Mutations in a minibinder against an Aliidongia 2'-5' RNA ligase family protein

The target is a 2'-5' RNA ligase family protein from Aliidongia, possibly a single domain of it.

Target sequence: MTVAVVLDLDPSAATVLDWLAGTLEHSAGLPSYRQTYSQAGLGPHMALAAYETVYLADLAPRLDRWAAAEVPPTIRLGSLGVFGGPSGTLYLAPIVGPALLALHERFHMAFADLAPHRWPFYETGNWIPHVALAQNLDGLSLAGAVEALAPGFAPIDAQLPALRVISYDPLETLHLSMLGAGVF

Starting binder sequence: MLSLEELMEAAEAAETDEELDEVAELMLEAQDEYFEEADEEGDEDSEERREELKEFFQELYQAFTRRR

Folding the sequences together gives this model.
């Protein structure tokens, strides 16, 4: 069972991303994350890690303690990005500074015992942080998505207040931890 | 449903974080509603209307992000 550990966008930023998703749907005739995520009660998010399997009963208290000690970061989603291939993704990319990389590294150090990793591009040194807007796009659809959003794009500031564990197939939330509850 | 002019005025007038959040919700709702109305017509006038809406909502987003 593939499991991801993600950070949620704050509700205000999520509303702006929902608006961009609506632009893809209405202006380009393309699907967006809204159709998949809303039925599962998910908003837009940025993944820190993905695993082929985890034992959540032991993991959940550790995630709560880790999250409580972390200051909720602020990010600026400063550009559009794409992952290519036969099933492409359009995403928003944060500006990657030392604080964001250090946050990712702290997570992987604290949970270094978790294995096997599902995808290498969430591991330290290989991470491409992103917030997906639309997935499973063929090449023409991916180009259309860029055309729809690029002319009007402006950076979006977001806070990341919560750590969430999600499963795929079925898509659902397995655990939720708020960041910063123990920070003073 | 706010008119397009009322939406632009709201986006330009918002000052506080609460006002910006309210405008973002209004923009989201209006986008869905206006495009759904245009798509129900399904003719040449519908295509011209959709192009006008695309241009308007792009300008609205630009105005909103300058405030935020």

All structures and binding outcomes here are computed predictions, not measurements.

Step 1. The binder takes Q31R and T65Q. Q31, in helix 2, lies against target W19, G22 and H26 and hydrogen-bonds to T23, while T65, in helix 3, rests on target A154. The pair is predicted to make it bind much better, and this becomes the running best. R31 keeps the glutamine's contacts and adds a hydrogen bond to the target W19 backbone, whereas Q65 only grazes A154. Binder M27 loses its backbone hydrogen bond to W19, and binder Y61 leaves target G152. Arginine's reach and extra donors may explain the gain, though neither mutation is tested alone.

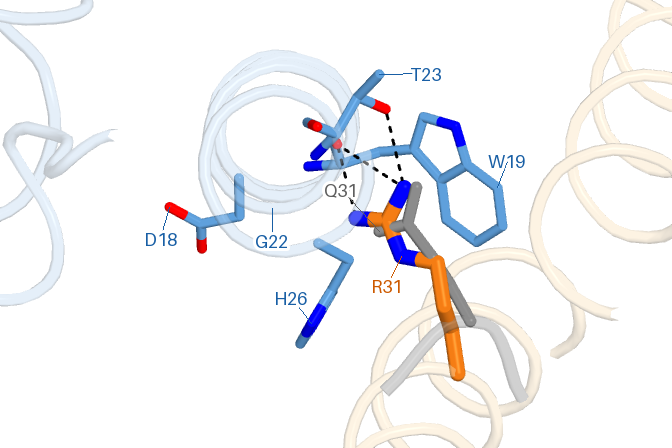
Q31R beside target W19, G22, T23 and H26, with the old side chain gray, the new one orange and target residues blue. These views use one predicted model apiece and draw its polar contacts as dashes; the description keeps to bonds found in a majority of the models.

Step 2. R31Q restores the glutamine, and Y61L replaces a helix 3 ring that lies on target W19. Predicted binding drops sharply, so both are discarded. Q31 still covers target W19, G22 and H26 but without the arginine's hydrogen bonds, and L61 still touches W19. Binder D21 loses its bond to target S12, while binder R68 gains a salt bridge to target D10. The lost bonds and the smaller side chain at 61 could both contribute.

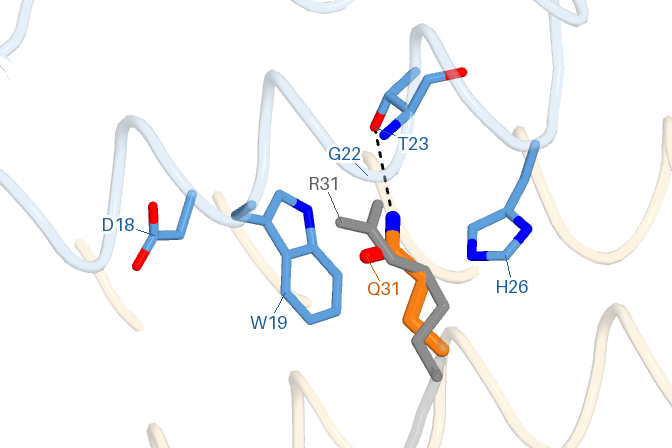
R31Q near target W19, G22, T23 and H26.

Step 3. M27S and F35L alter helix 2, where M27 contacts target W19 and F35 contacts target H26. Predicted affinity falls far below the running best, which stays. The variant cannot be placed reliably on the target, so its contacts are unknown. Both replacements are smaller and plausibly leave those target rings less well covered.

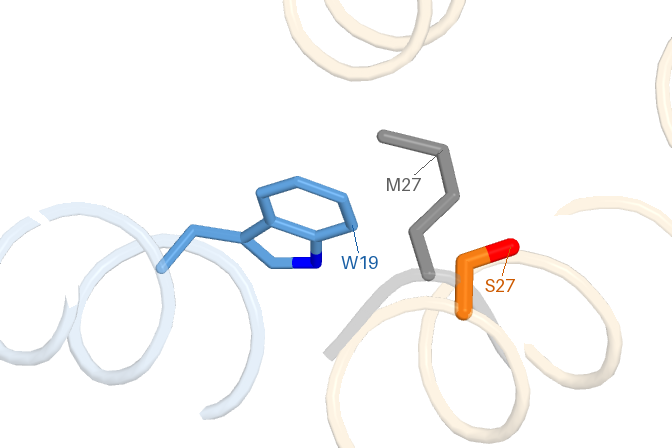
M27S beside target W19.

Step 4. E25L changes a helix 2 residue hydrogen-bonded to target T15, and K54Y changes a helix 3 residue lying against target S27. Modeled binding is much weaker than that of the running best, and the pair is dropped. No dependable arrangement emerges. Leucine cannot make the glutamate's bond, and tyrosine may fit poorly where a flexible lysine sat, but either cause is conjecture.

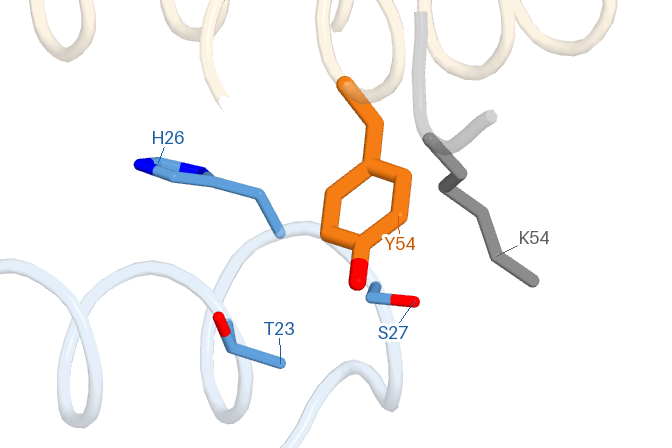
K54Y near target T23, H26 and S27.

Step 5. R31T replaces the arginine bonded to target W19 and T23, and R68V replaces the binder's last residue, which brushes target S12, V16, I156 and D157. Once they are introduced, the predicted interaction weakens greatly, and neither is kept. The binding position becomes uncertain. Threonine is probably too short to do the work of R31, consistent with step 2, though V68 may share the blame.

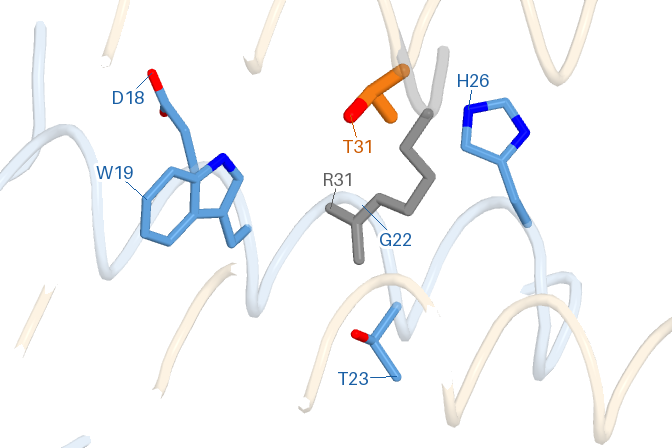
R31T near target W19, G22, T23 and H26.

Step 6. L28I, D32S and F35N all fall in helix 2. L28 sits against target D18 and W19, D32 hydrogen-bonds to target H26 and forms a salt bridge with R34, and F35 rests on H26. The modeled trio appears to impair binding severely and is set aside. I28 keeps the leucine's partners, but S32 has no lasting contact and N35 only skims H26. Losing the hold on H26 and R34 is the likeliest cause, and new helix 3 contacts do not make up for it.

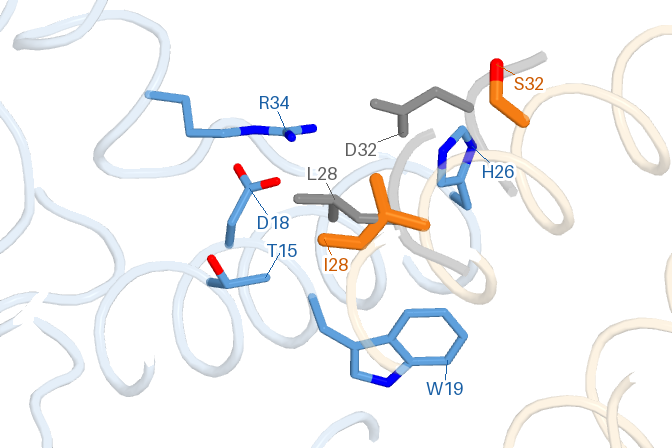
L28I and D32S with target D18, W19, H26 and R34.

Step 7. D21A removes a helix 2 side chain that hydrogen-bonds to target S12, and L28V shortens the one against target D18 and W19. They are predicted to make the binder bind better, and both enter the running best. A21 hardly reaches S12, V28 keeps its partners, and binder A24 now meets target T15. Smaller side chains may let the helix settle closer. The S12 bond appears dispensable here.

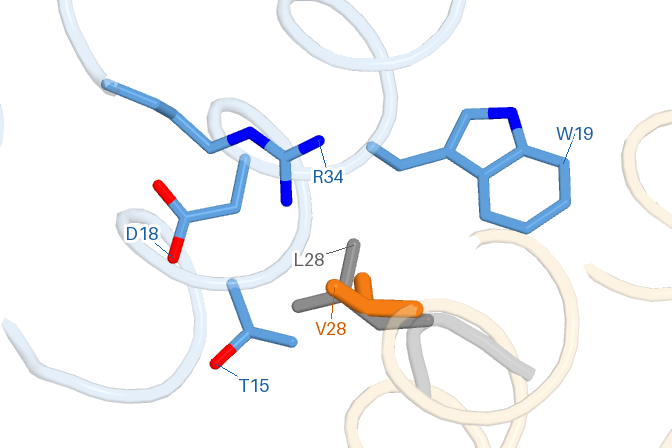
L28V near target T15, D18, W19 and R34.

Step 8. L60N changes a helix 3 residue at the fringe of target W19, and R68E reverses the charge of a residue loosely touching target V16, P155, I156 and D157. Predicted binding heads steeply downward, and the running best stands. Neither new residue holds a contact, binder A24 leaves target T15, and binder Y61 leaves target L20. E68 may be repelled by D157, or asparagine may unsettle the binder's helix.

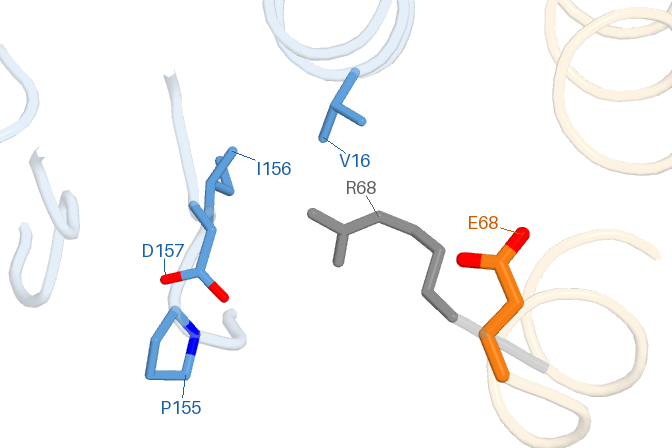
R68E near target V16, P155, I156 and D157.

Step 9. D32R comes with R68K. D32 bonds to target H26 and R34, although it also lies near the like-charged target E25, and R68 lightly touches the region around target P155. Computed affinity is greatly decreased, so the pair is rejected. The model finds no trustworthy placement. Lysine preserves the charge at 68, so suspicion falls mainly on R32, which would set a positive charge against target R34.

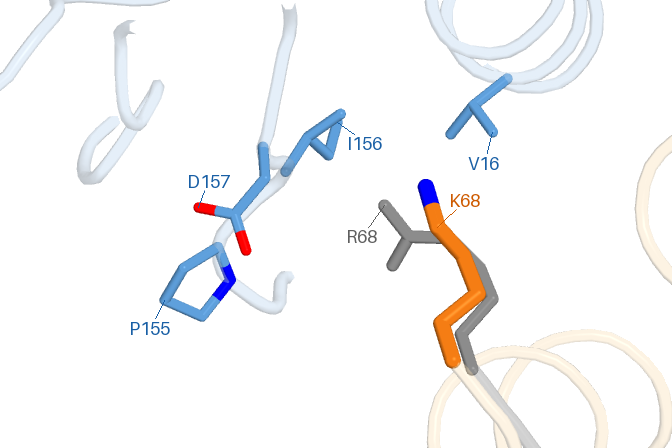
R68K near target V16, P155, I156 and D157.

Step 10. A24N and V28A change helix 2 residues that lie, respectively, against target T15 and against target D18 and W19. Predicted binding is far weaker than that of the running best, and neither is retained. How the variant would sit is unresolved. Alanine may be too small to fill the space beside W19, and polar asparagine may suit the close approach to T15 poorly.

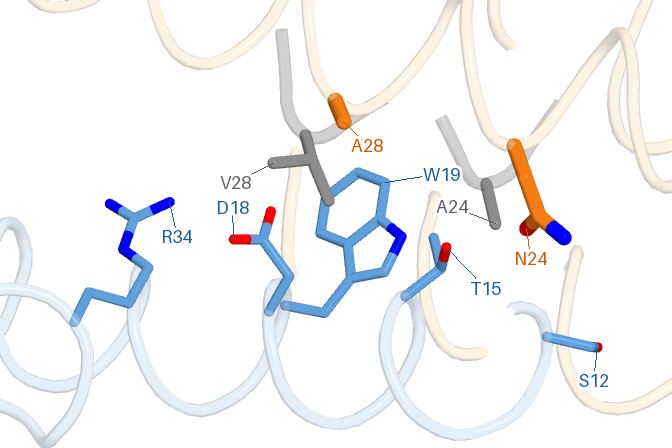
V28A and A24N with target T15, D18 and W19.

Step 11. The mutations are R50K, Y61R and R68A. R50, in helix 3, hydrogen-bonds to the target H26 backbone, Y61 contacts target W19 and L20, and R68 skims the region around target P155. With all three in place the modeled interaction weakens, and the running best is unchanged. K50 and A68 make no persistent contact, R61 touches W19 but not L20, and binder A24 leaves target T15. The missing backbone bond and poorer hydrophobic cover are both plausible causes.

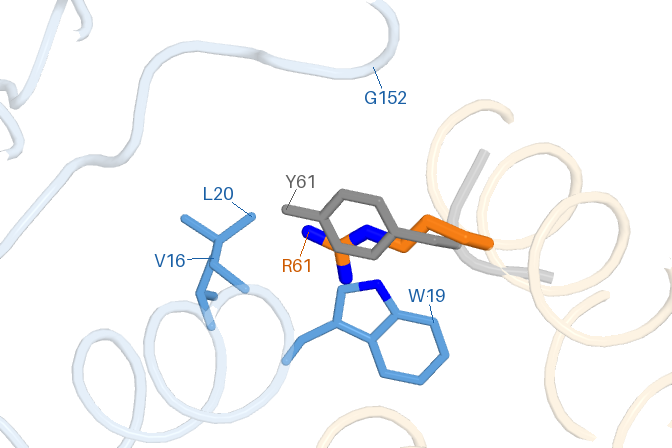
Y61R near target V16, W19, L20 and G152.

Step 12. R50I replaces the arginine bonded to the target H26 backbone, and F57L replaces a helix 3 ring lying on target W19. In the model they appear to impair binding heavily, and both are dropped. No convincing complex forms. An isoleucine side chain cannot donate a hydrogen bond, and leucine may match W19 less well than phenylalanine does.

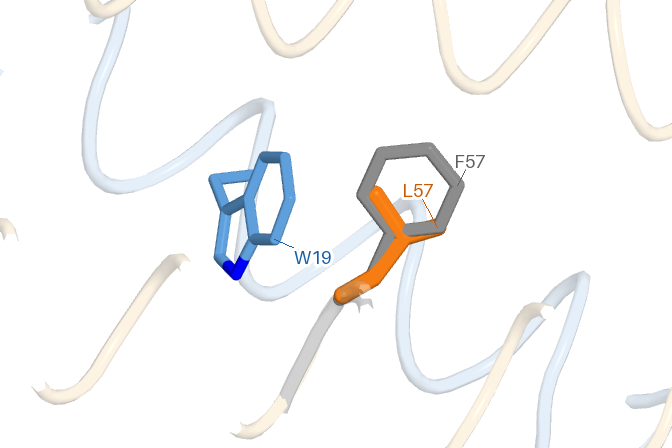
F57L beside target W19.

Step 13. F57W enlarges that same ring on target W19, and Q65R changes a residue just within reach of target A154. They are predicted to make binding much worse and are not carried forward. The binder's location is too uncertain to read contacts. Taken with step 12, this may mean position 57 needs a particular shape, though each test includes another mutation.

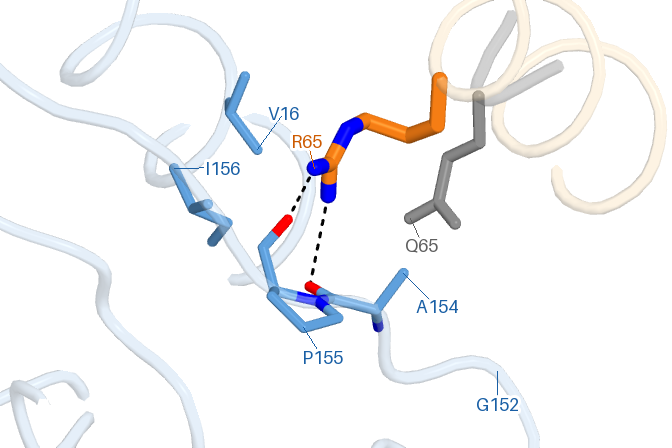
Q65R near target V16, G152, A154 and P155.

Step 14. Y61W alone changes the ring that contacts target W19 and L20. Predicted binding moves upward, giving a new running best. W61 lies against target V16 and W19. Binder Q65 and R68 gain hydrogen bonds to the backbones of target G152 and P155, respectively, while binder A24 leaves target T15. The credit belongs to this mutation, probably because the broad indole suits the hydrophobic patch and seats the end of helix 3 better. Leucine and arginine, tried earlier, lack such a ring.

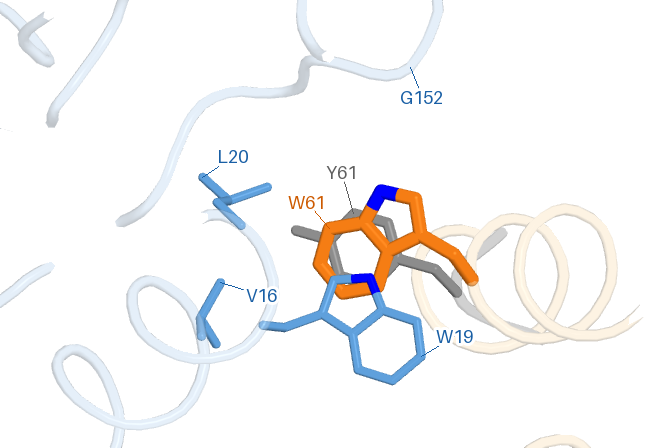
Y61W near target V16, W19, L20 and G152.

Step 15. M27L and F57Y change two residues that both press on target W19. Predicted affinity is far below the running best, and the pair is discarded. No reliable binding geometry is found. Both swaps are conservative, which suggests that the fit around W19 leaves little room for a branched chain, an added hydroxyl, or the two together.

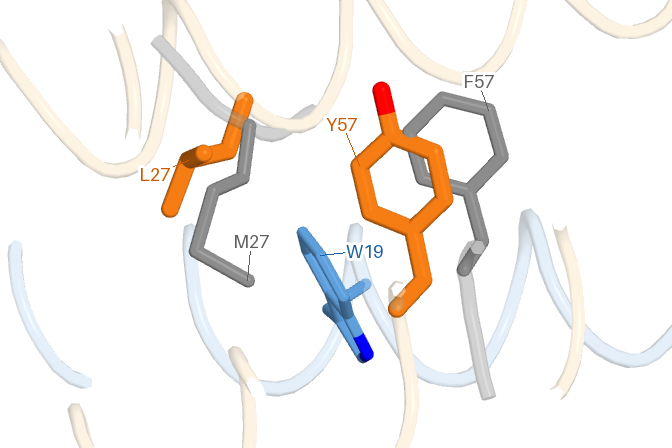
F57Y and M27L beside target W19.

Step 16. E25F replaces the binder glutamate resting on target T15, and D32N neutralizes the aspartate bonded to target H26 and R34. Modeled binding is much weaker than that of the running best, which remains. F25 scarcely meets T15, and N32 keeps the H26 bond but loses the salt bridge. Binder Q65 and R68 also lose their bonds to the target backbone. With steps 6 and 9, this suggests that the negative charge at 32 matters despite nearby target E25.

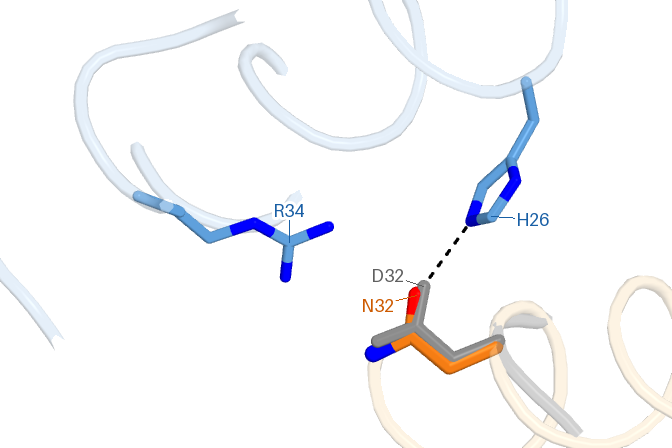
D32N beside target H26 and R34.

Step 17. A24M, E25R and F64W come together. Binder A24 only grazes target T15, binder E25 rests on it, and F64, in helix 3, has no regular target contact. Once they are introduced, the predicted interaction strengthens, and all three join the running best. M24 spans target T15, V16 and W19, R25 stays on T15, and W64 reaches V16. Binder W61 gains a hydrogen bond to the target G152 backbone. Fuller burial of V16 and W19 is a likely reason, but the contributions cannot be separated.

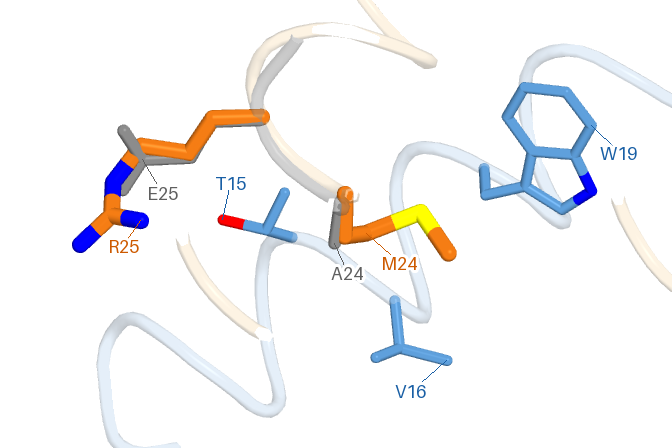
A24M and E25R with target T15, V16 and W19.

Step 18. E29K in helix 2 and R66A in helix 3 change residues with no sustained target contact. They appear to leave modeled binding essentially unaffected, and the running best stays. Neither new side chain engages the target, which probably explains the tolerance.

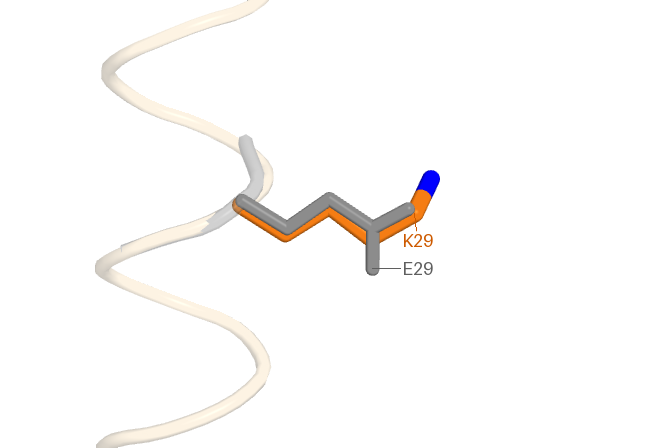
E29K, with no target residue close enough to be drawn.

The best design overall is that of step 17, carrying D21A, A24M, E25R, L28V, Q31R, Y61W, F64W and T65Q. It has a confidently modeled interface and is predicted to bind far better than the starting binder.

Final binder sequence: MLSLEELMEAAEAAETDEELAEVMRLMVEARDEYFEEADEEGDEDSEERREELKEFFQELWQAWQRRR

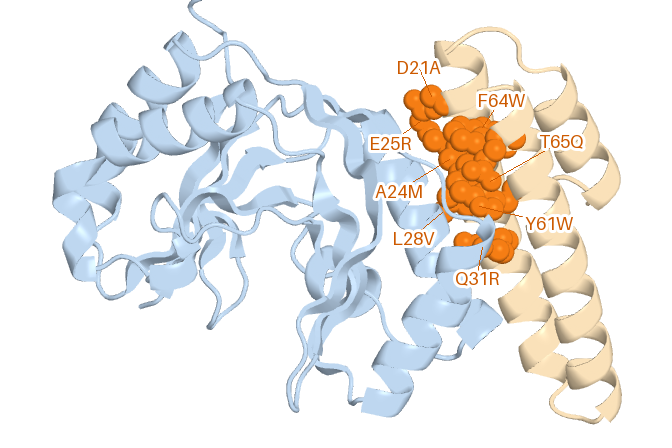
The final complex, with the target pale blue, the binder pale orange and side chains that differ from the start as orange spheres.

The predictions favor a close hydrophobic fit around target W19 and V16. Binder M24, M27, V28, F57 and W61 surround W19, and M24, W61 and W64 cover V16. Tryptophan at 61 has the clearest support, being the only mutation tested alone. Valine or leucine works at 28, and every variant that replaces M27 or F57 fares much worse in the model, even with similar side chains.

Around that core, the predictions favor arginine at binder 31 for the target W19 backbone and T23, aspartate at 32 for target H26 and R34, phenylalanine at 35 against H26, and arginine at 50 for the H26 backbone. Binder R25 and K54 rest on target T15 and S27, while Q65 and R68 bond to the target backbone at G152 and P155. The changes to avoid are shortening 31, neutralizing or reversing 32, shrinking 35 and removing the ring at 61, though that evidence comes from combined mutations. Binder positions 29 and 66 appear freer to vary.